# An antibody Fv against bacterial Dopa 4,5-dioxygenase

## The starting design

The starting design was an antibody Fv modelled across helices and loops of bacterial Dopa 4,5-dioxygenase. Every structure and binding verdict here came from computation, not experiment.

Target: MPHFPDYHAHVYFDPEEAEEAGALCKAMKDSLGIAMGRVHSRPVGPHPRGSCQMTIPADRIGEALEWMMLNRGRFTVFCHGNSGNDLADHTAHVMWLGPSEALDISQFLPR

Starting design: VH: QVQLVQSGAEVKKPGASVKVSCKGSGYDIAKHYMHWVRQAPGQRLEWIGEIWAKGNIIKYNQKFKGRVTLTVDISASTAYMELSSLRSEDTAVYYCARPNFLLEESGKGIWGQGTLVTVSS VL: DVVMTQSPLSLPVTPGEPASISCRSSQSLLDDYDDNLLNWYLQKPGQSPQLLIYGDSYRASGVPDRFSGSGSGTDFTLKISRVEAEDVGVYYCMQDLPGPYTFGQGTKVEIK

Predicted starting complex, target first:
Amino acid sequence: MPHFPDYHAHVYFDPEEAEEAGALCKAMKDSLGIAMGRVHSRPVGPHPRGSCQMTIPADRIGEALEWMMLNRGRFTVFCHGNSGNDLADHTAHVMWLGPSEALDISQFLPR
Amino acid sequence: QVQLVQSGAEVKKPGASVKVSCKGSGYDIAKHYMHWVRQAPGQRLEWIGEIWAKGNIIKYNQKFKGRVTLTVDISASTAYMELSSLRSEDTAVYYCARPNFLLEESGKGIWGQGTLVTVSS
Amino acid sequence: DVVMTQSPLSLPVTPGEPASISCRSSQSLLDDYDDNLLNWYLQKPGQSPQLLIYGDSYRASGVPDRFSGSGSGTDFTLKISRVEAEDVGVYYCMQDLPGPYTFGQGTKVEIK
């Protein structure tokens, strides 16, 4: 029984790469039938660069990771489980395809 | 700087095939979806299909019932749309496009100039 | 296939006045993020179509503020707050749900 009902994968890119990154995410959606979020050309939330979110059901995570290994090329992907605890999901329940990057987790900290 | 330049107008007889080219410059054509759309005289735009050459992902509008083939020659930076078993109702302007209607932040949808294909007996 | 129905099909306008175009889809265009997969294109005379609005309400780069999109699920509207002579052409709504993408019939906007 998976601890995480689903995962997010955030494809990171520089502004001039936004359309290429968007095409990569669309290809992942087309290949795997998973949900694709909005392509953000500027940092939003905790993310250090432009990003596009894919939402991956727990039963598809193995296929999605393999697809990204084969197809992501130079794009860094920040992947994390969704447990309901945002701080843990962005600090402990994480994996990086490519070099890791600093997140802005301040919004997840206790006041 | 991103540009899509299509091949010239063609006149074909029913039953023939046509292959329209679309040369992309200013970007890596393999890393972006290429869409094909047509417009018959006085009619609405009609989506033909799309191709992502990097992963060889191809989708067709089933209306064309296996008559259309989309390919990309990466080394020539050129996409192709081939339509076989032509009928008079296939007379239309055919467009290649890198539209960003699937990407919220892009205003960089680029269309080719269109290629008139006339099918007449 | 998702059927897209536009009205009106012809819209004669006076420069400086507002204009409004309706588009209805045969099924909901909402995705899993509550974004509407609905786009508006303008095809000016003798030109290729150009993207005007994507995601129902987001203006494409370089599109003037006088253009706005709104809607929900199956009913969508493109508004031009003050029509200018350069706005003439045929406006198409287009849906990009998985499957074949489909366009509306077009609305011809012309100066009366």

Numbering is sequential along each chain, and binder residues are marked VH or VL.

VH Tyr33 and VH Trp52 lay against the target helix carrying Ala27. Around them, VH Lys31, Glu50, Lys59 and Arg98 formed salt bridges with target Glu20, Lys26, Asp30 and Glu19, respectively. VL Asp32, Tyr33 and Tyr58 covered the target loop from Ala35 to Arg38.

## VH p.Leu102Lys and VH p.Lys108Tyr

Neither VH Leu102 nor VH Lys108, both in CDR-H3, touched the target consistently. The mutant was a far poorer predicted binder than the start and was dropped. It could not be placed reliably, and the contacts offered no explanation.

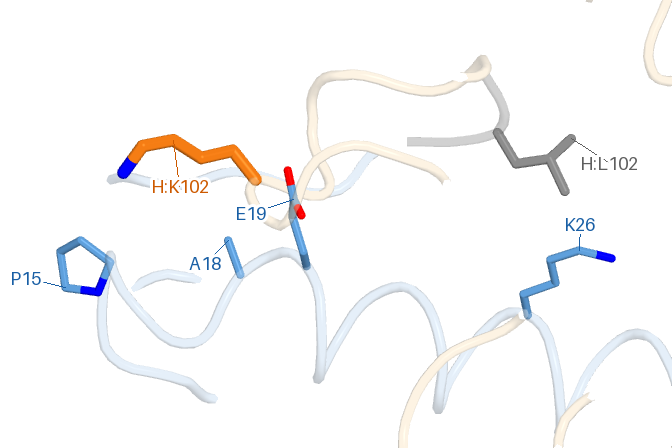
VH p.Leu102Lys overlaid on the starting pose near target Pro15, Ala18, Glu19 and Lys26, with the old side chain gray, the new one orange and target residues blue. In every panel, a dashed line is a polar contact in that particular model; the text follows the consensus of the predictions, so the two can differ.

## VH p.Ser106Asp

VH Ser106 in CDR-H3 rested against target Glu19 and hydrogen-bonded to it. Aspartate brought a large predicted loss and was rejected. No dependable binding geometry emerged, but a carboxylate facing that glutamate would probably be repelled.

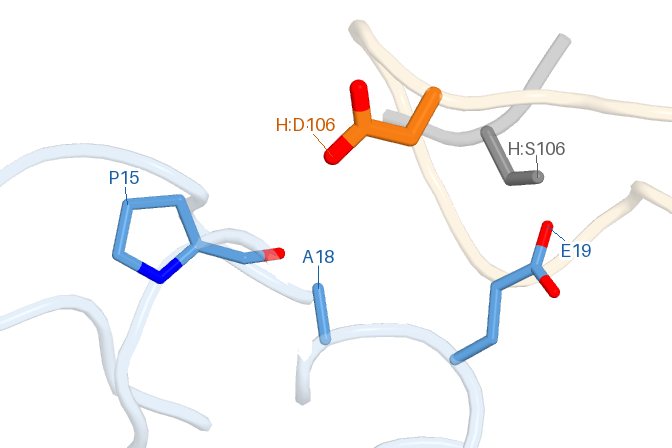
VH p.Ser106Asp beside target Pro15, Ala18 and Glu19.

## VH p.Lys59Tyr and VH p.Glu105Tyr

VH Lys59 in CDR-H2 paired with target Asp30 while lying near the like-charged target Lys26; VH Glu105 in CDR-H3 grazed target Ser41. This mutant was a poorer predicted binder, so the start was kept. Its placement was uncertain, and neither mutation could be singled out.

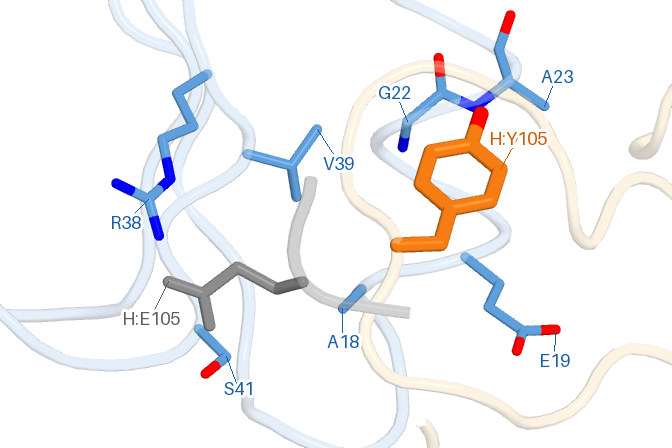
VH p.Glu105Tyr with target residues including Glu19, Arg38, Val39 and Ser41.

## VH p.Tyr33Leu

In CDR-H1, VH Tyr33 lay over target Ala23, Lys26 and Ala27 and hydrogen-bonded to target Asp30. A large predicted loss ruled leucine out. The complex could not be modelled reliably, plausibly because leucine lacks both the broad ring that covered the helix and the hydroxyl.

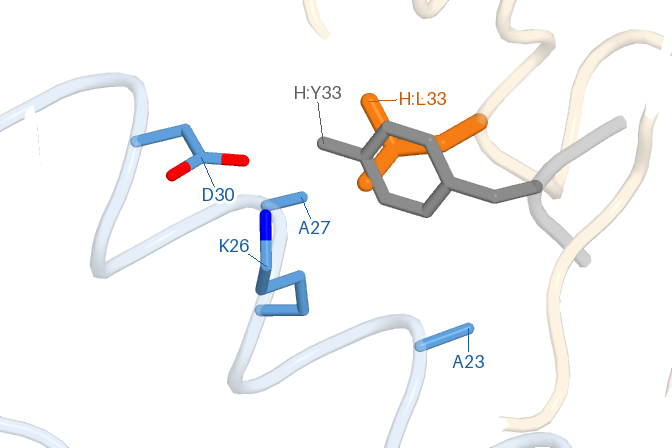
VH p.Tyr33Leu against target Ala23, Lys26, Ala27 and Asp30.

## VH p.Lys31Val and VH p.Glu104Ala

VH Lys31 in CDR-H1 made a salt bridge with target Glu20 and sat near target Arg74; VH Glu104 in CDR-H3 brushed target His40. The mutant was a far better predicted binder and became the best design so far.

VH Val31 still touched target Glu20, VH Ala104 lightly met target Val39, and VH Lys54 gained packing against target Asn71. Relief of repulsion from target Arg74 may have outweighed the lost bridge, or removing the glutamate may have helped CDR-H3 settle. Neither mutation was tested alone.

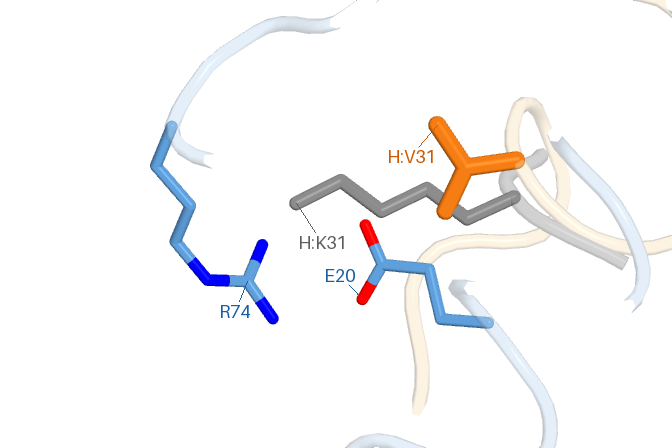
VH p.Lys31Val beside target Glu20 and Arg74.

## VH p.Tyr33Ile and VL p.Asp32Met

VH Tyr33 covered the helix, hydrogen-bonding to target Asp30 and the backbone of target Ala27, while VL Asp32 in CDR-L1 touched target Ala35. Together the mutations gave a large predicted loss and were discarded. No trustworthy placement resulted. Given the leucine mutant, losing the tyrosine was the likelier cause, though methionine may have contributed.

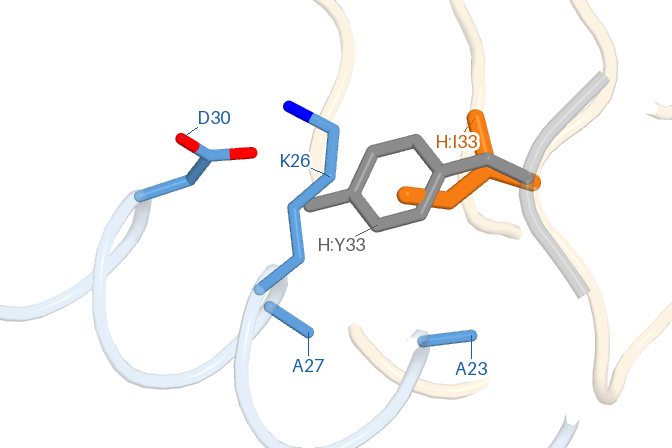
VH p.Tyr33Ile overlaid on the earlier pose, with target Ala23, Lys26, Ala27 and Asp30.

## VH p.Glu50Arg

VH Glu50 in CDR-H2 bridged to target Lys26 and lay close to the like-charged target Asp30. Arginine made a far poorer predicted binder and was not kept. Its contacts were uncertain, but a bulky positive group probably turned attraction to that lysine into repulsion.

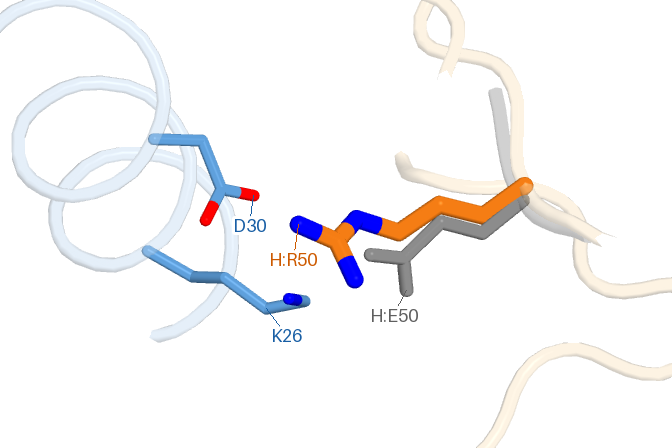
VH p.Glu50Arg overlaid on the earlier pose, with target Lys26 and Asp30.

## VH p.Gly107Arg

VH Gly107 in CDR-H3 made only glancing contact with target Glu19. The result was a predicted loss, so glycine stayed. Arginine likewise only skimmed that glutamate, forming no salt bridge; perhaps the loop needed glycine's flexibility.

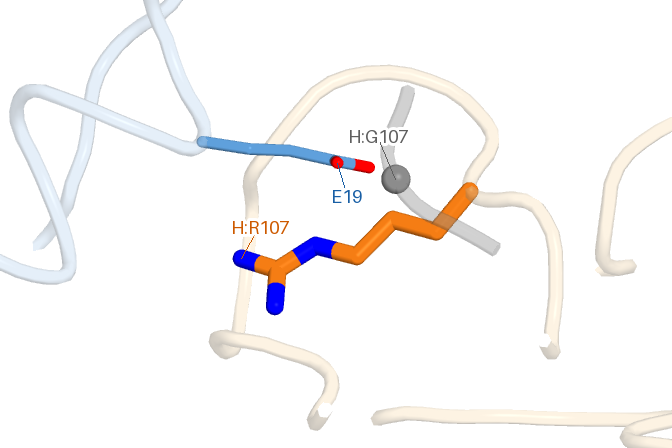
VH p.Gly107Arg near target Glu19.

## VH p.Leu102Lys

In the best design so far, VH Leu102 just reached target Val39. Lysine produced a predicted gain and was carried forward.

VH Lys102 hydrogen-bonded to the backbone of target Met36 and lay along target Gly37 and Arg38. The backbones of VH Lys102 and Ala104 both bonded to that of target Val39. VH Leu103 gained packing against target Glu19, as did VH Ala104 against target Arg38, although VH Glu105 lost its salt bridge with that arginine.

Lysine apparently helped seat CDR-H3 along the target loop. The earlier predicted loss with this mutation may therefore have reflected VH p.Lys108Tyr or the different background.

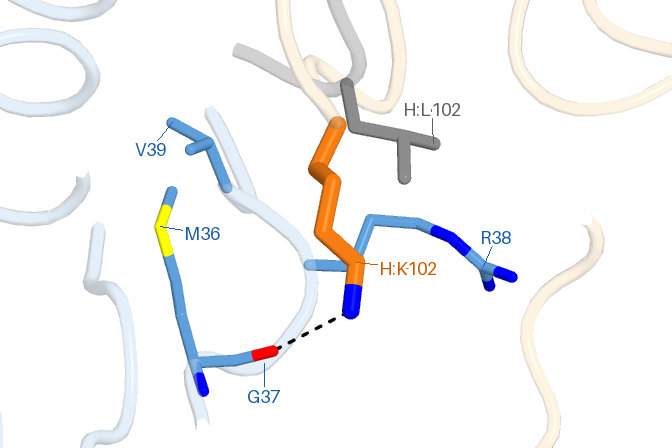
VH p.Leu102Lys along target Met36, Gly37, Arg38 and Val39.

## VH p.Lys59His and VL p.Tyr33Leu

VH Lys59 bridged to target Asp30; VL Tyr33 in CDR-L1 covered target Ala35 to Gly37 and hydrogen-bonded to target Gln53 and Thr55. Predicted binding was about unchanged, and neither mutation was adopted.

VH His59 touched target Asp30 without a salt bridge, and VL Leu33 retained only packing against target Ala35 and Met36. Either the lost bonds mattered little or reduced repulsion from target Lys26 offset them.

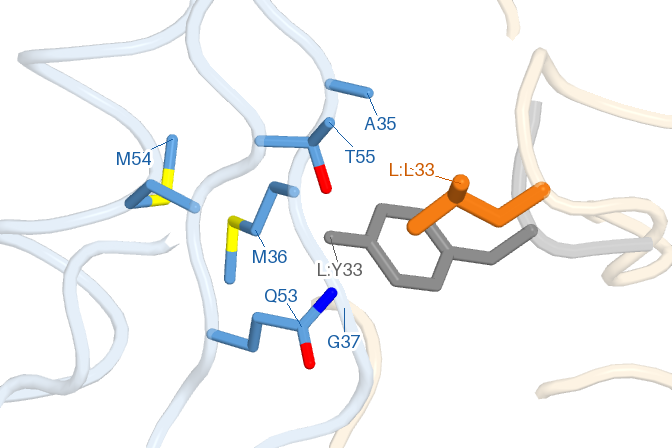
VL p.Tyr33Leu with target Ala35 to Gly37 and Gln53 to Thr55.

## VH p.Trp52Tyr and VH p.Gly55Leu

In CDR-H2, VH Trp52 contacted target Leu24, Ala27 and Trp67, while VH Gly55 grazed target Asn71. A better predicted binder resulted, becoming the best design so far.

VH Tyr52 sat against target Ala23 and Ala27, and VH Leu55 against target Trp67 and Asn71. VH Lys54 lost its packing and hydrogen bond with that asparagine. The smaller ring and added leucine may have covered this largely nonpolar patch better, though their contributions could not be separated.

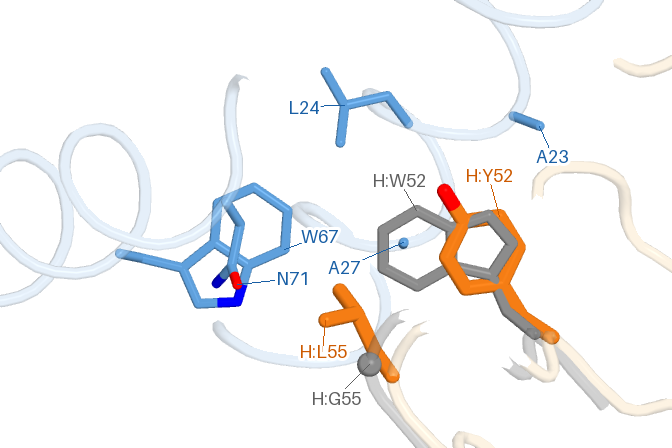
VH p.Trp52Tyr and VH p.Gly55Leu with target Ala23, Leu24, Ala27, Trp67 and Asn71.

## VH p.Ala104Phe and VL p.Pro98Gln

VH Ala104 touched target Arg38 and His40 and shared a backbone hydrogen bond with target Val39; VL Pro98 in CDR-L3 brushed target Lys29. The mutant was a comparable predicted binder and was set aside. VH Phe104 kept only the contact with target Arg38, and VL Gln98 had no lasting partner, so the added bulk apparently bought nothing.

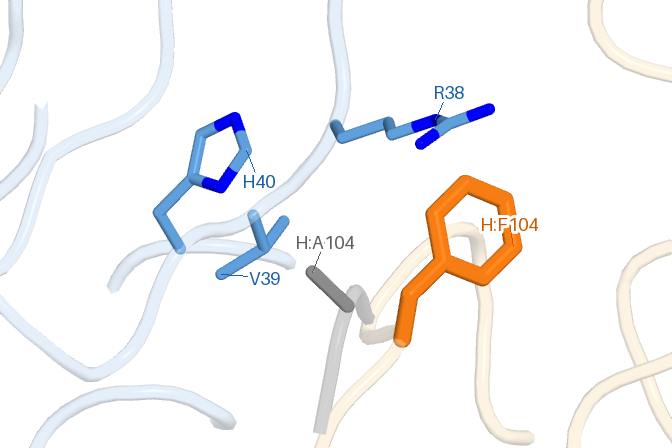
VH p.Ala104Phe beside target Arg38, Val39 and His40.

## VL p.Asp32Glu

VL Asp32 rested against target Ala35. Lengthening it left predicted binding essentially level, so aspartate remained. VL Glu32 kept that contact and added a salt bridge with target Lys29. Such surface pairs often barely repay the cost of shedding water, which may explain the result.

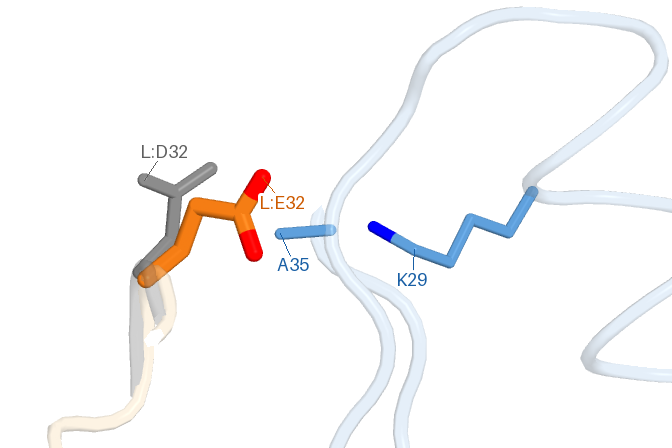
VL p.Asp32Glu with target Lys29 and Ala35.

## VH p.Ile57Val and VH p.Lys59His

In CDR-H2, VH Ile57 touched target Ala27 and VH Lys59 paired with target Asp30. There was no clear predicted gain or loss, and neither mutation was retained. VH Val57 only skimmed target Asp30 and Ser31, while VH His59 again kept contact without the bridge, suggesting some tolerance here.

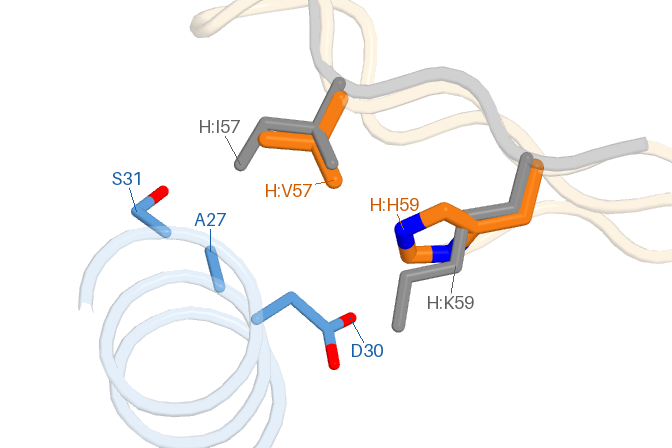
VH p.Ile57Val and VH p.Lys59His near target Ala27, Asp30 and Ser31.

## VH p.Tyr33Lys and VH p.Tyr52Phe

Both VH tyrosines lay against target Ala23 and Ala27, with VH Tyr33 also touching target Lys26 and hydrogen-bonding to target Ala27 and Asp30. Replacing them caused a large predicted loss, so both stayed. The mutant had no reliable placement. This fitted the other VH Tyr33 replacements, although phenylalanine's share was unknown.

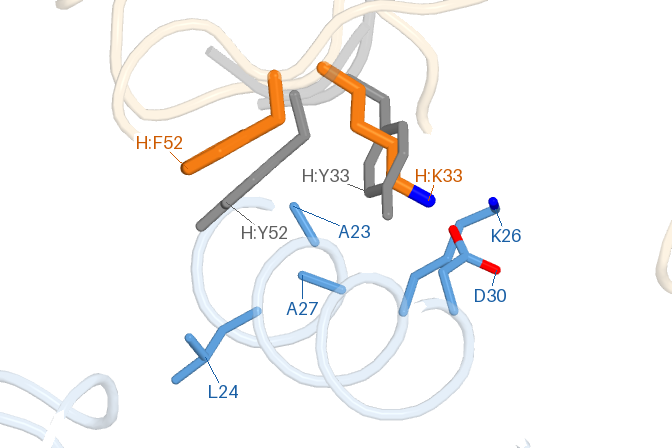
VH p.Tyr33Lys and VH p.Tyr52Phe overlaid on the earlier pose, with target Ala23, Leu24, Lys26, Ala27 and Asp30.

## The best design overall

Final design: VH: QVQLVQSGAEVKKPGASVKVSCKGSGYDIAVHYMHWVRQAPGQRLEWIGEIYAKLNIIKYNQKFKGRVTLTVDISASTAYMELSSLRSEDTAVYYCARPNFKLAESGKGIWGQGTLVTVSS VL: DVVMTQSPLSLPVTPGEPASISCRSSQSLLDDYDDNLLNWYLQKPGQSPQLLIYGDSYRASGVPDRFSGSGSGTDFTLKISRVEAEDVGVYYCMQDLPGPYTFGQGTKVEIK

This design carried VH p.Lys31Val, p.Trp52Tyr, p.Gly55Leu, p.Leu102Lys and p.Glu104Ala, with VL unchanged. It was a far better predicted binder than the start, with a confidently modelled interface.

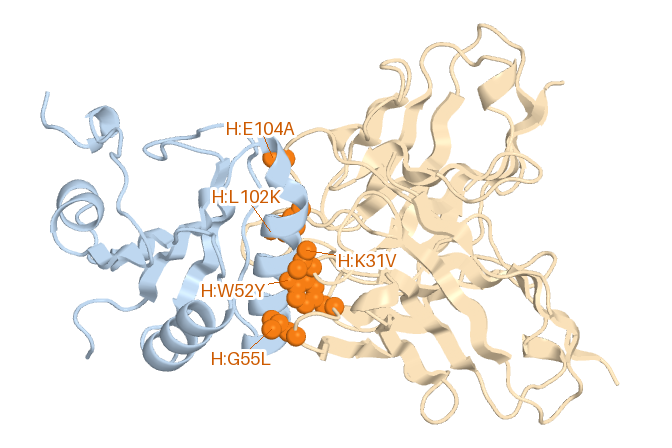
The final complex, with the target pale blue, the binder pale orange and side chains differing from the start as orange spheres.

## What this target wants from a binder

On the target's helices, the predictions favored tyrosine at VH 33 and an acid at VH 50 facing target Lys26. They also favored two pairs, each tested only together: VH Tyr52 with Leu55, spanning target Ala23, Ala27 and Trp67, and the small, uncharged VH Val31 with Ala104.

Along target Met36 to Val39, they favored lysine at VH 102 and backbone pairing by CDR-H3. Some substitutions at VH 57, VH 59, VL 32 and VL 33 appeared tolerated, and an extra salt bridge alone brought no predicted gain.

The predictions argued against replacing VH Tyr33, reversing the charge at VH 50, placing an acid at VH 106 near target Glu19, or putting arginine in place of VH Gly107.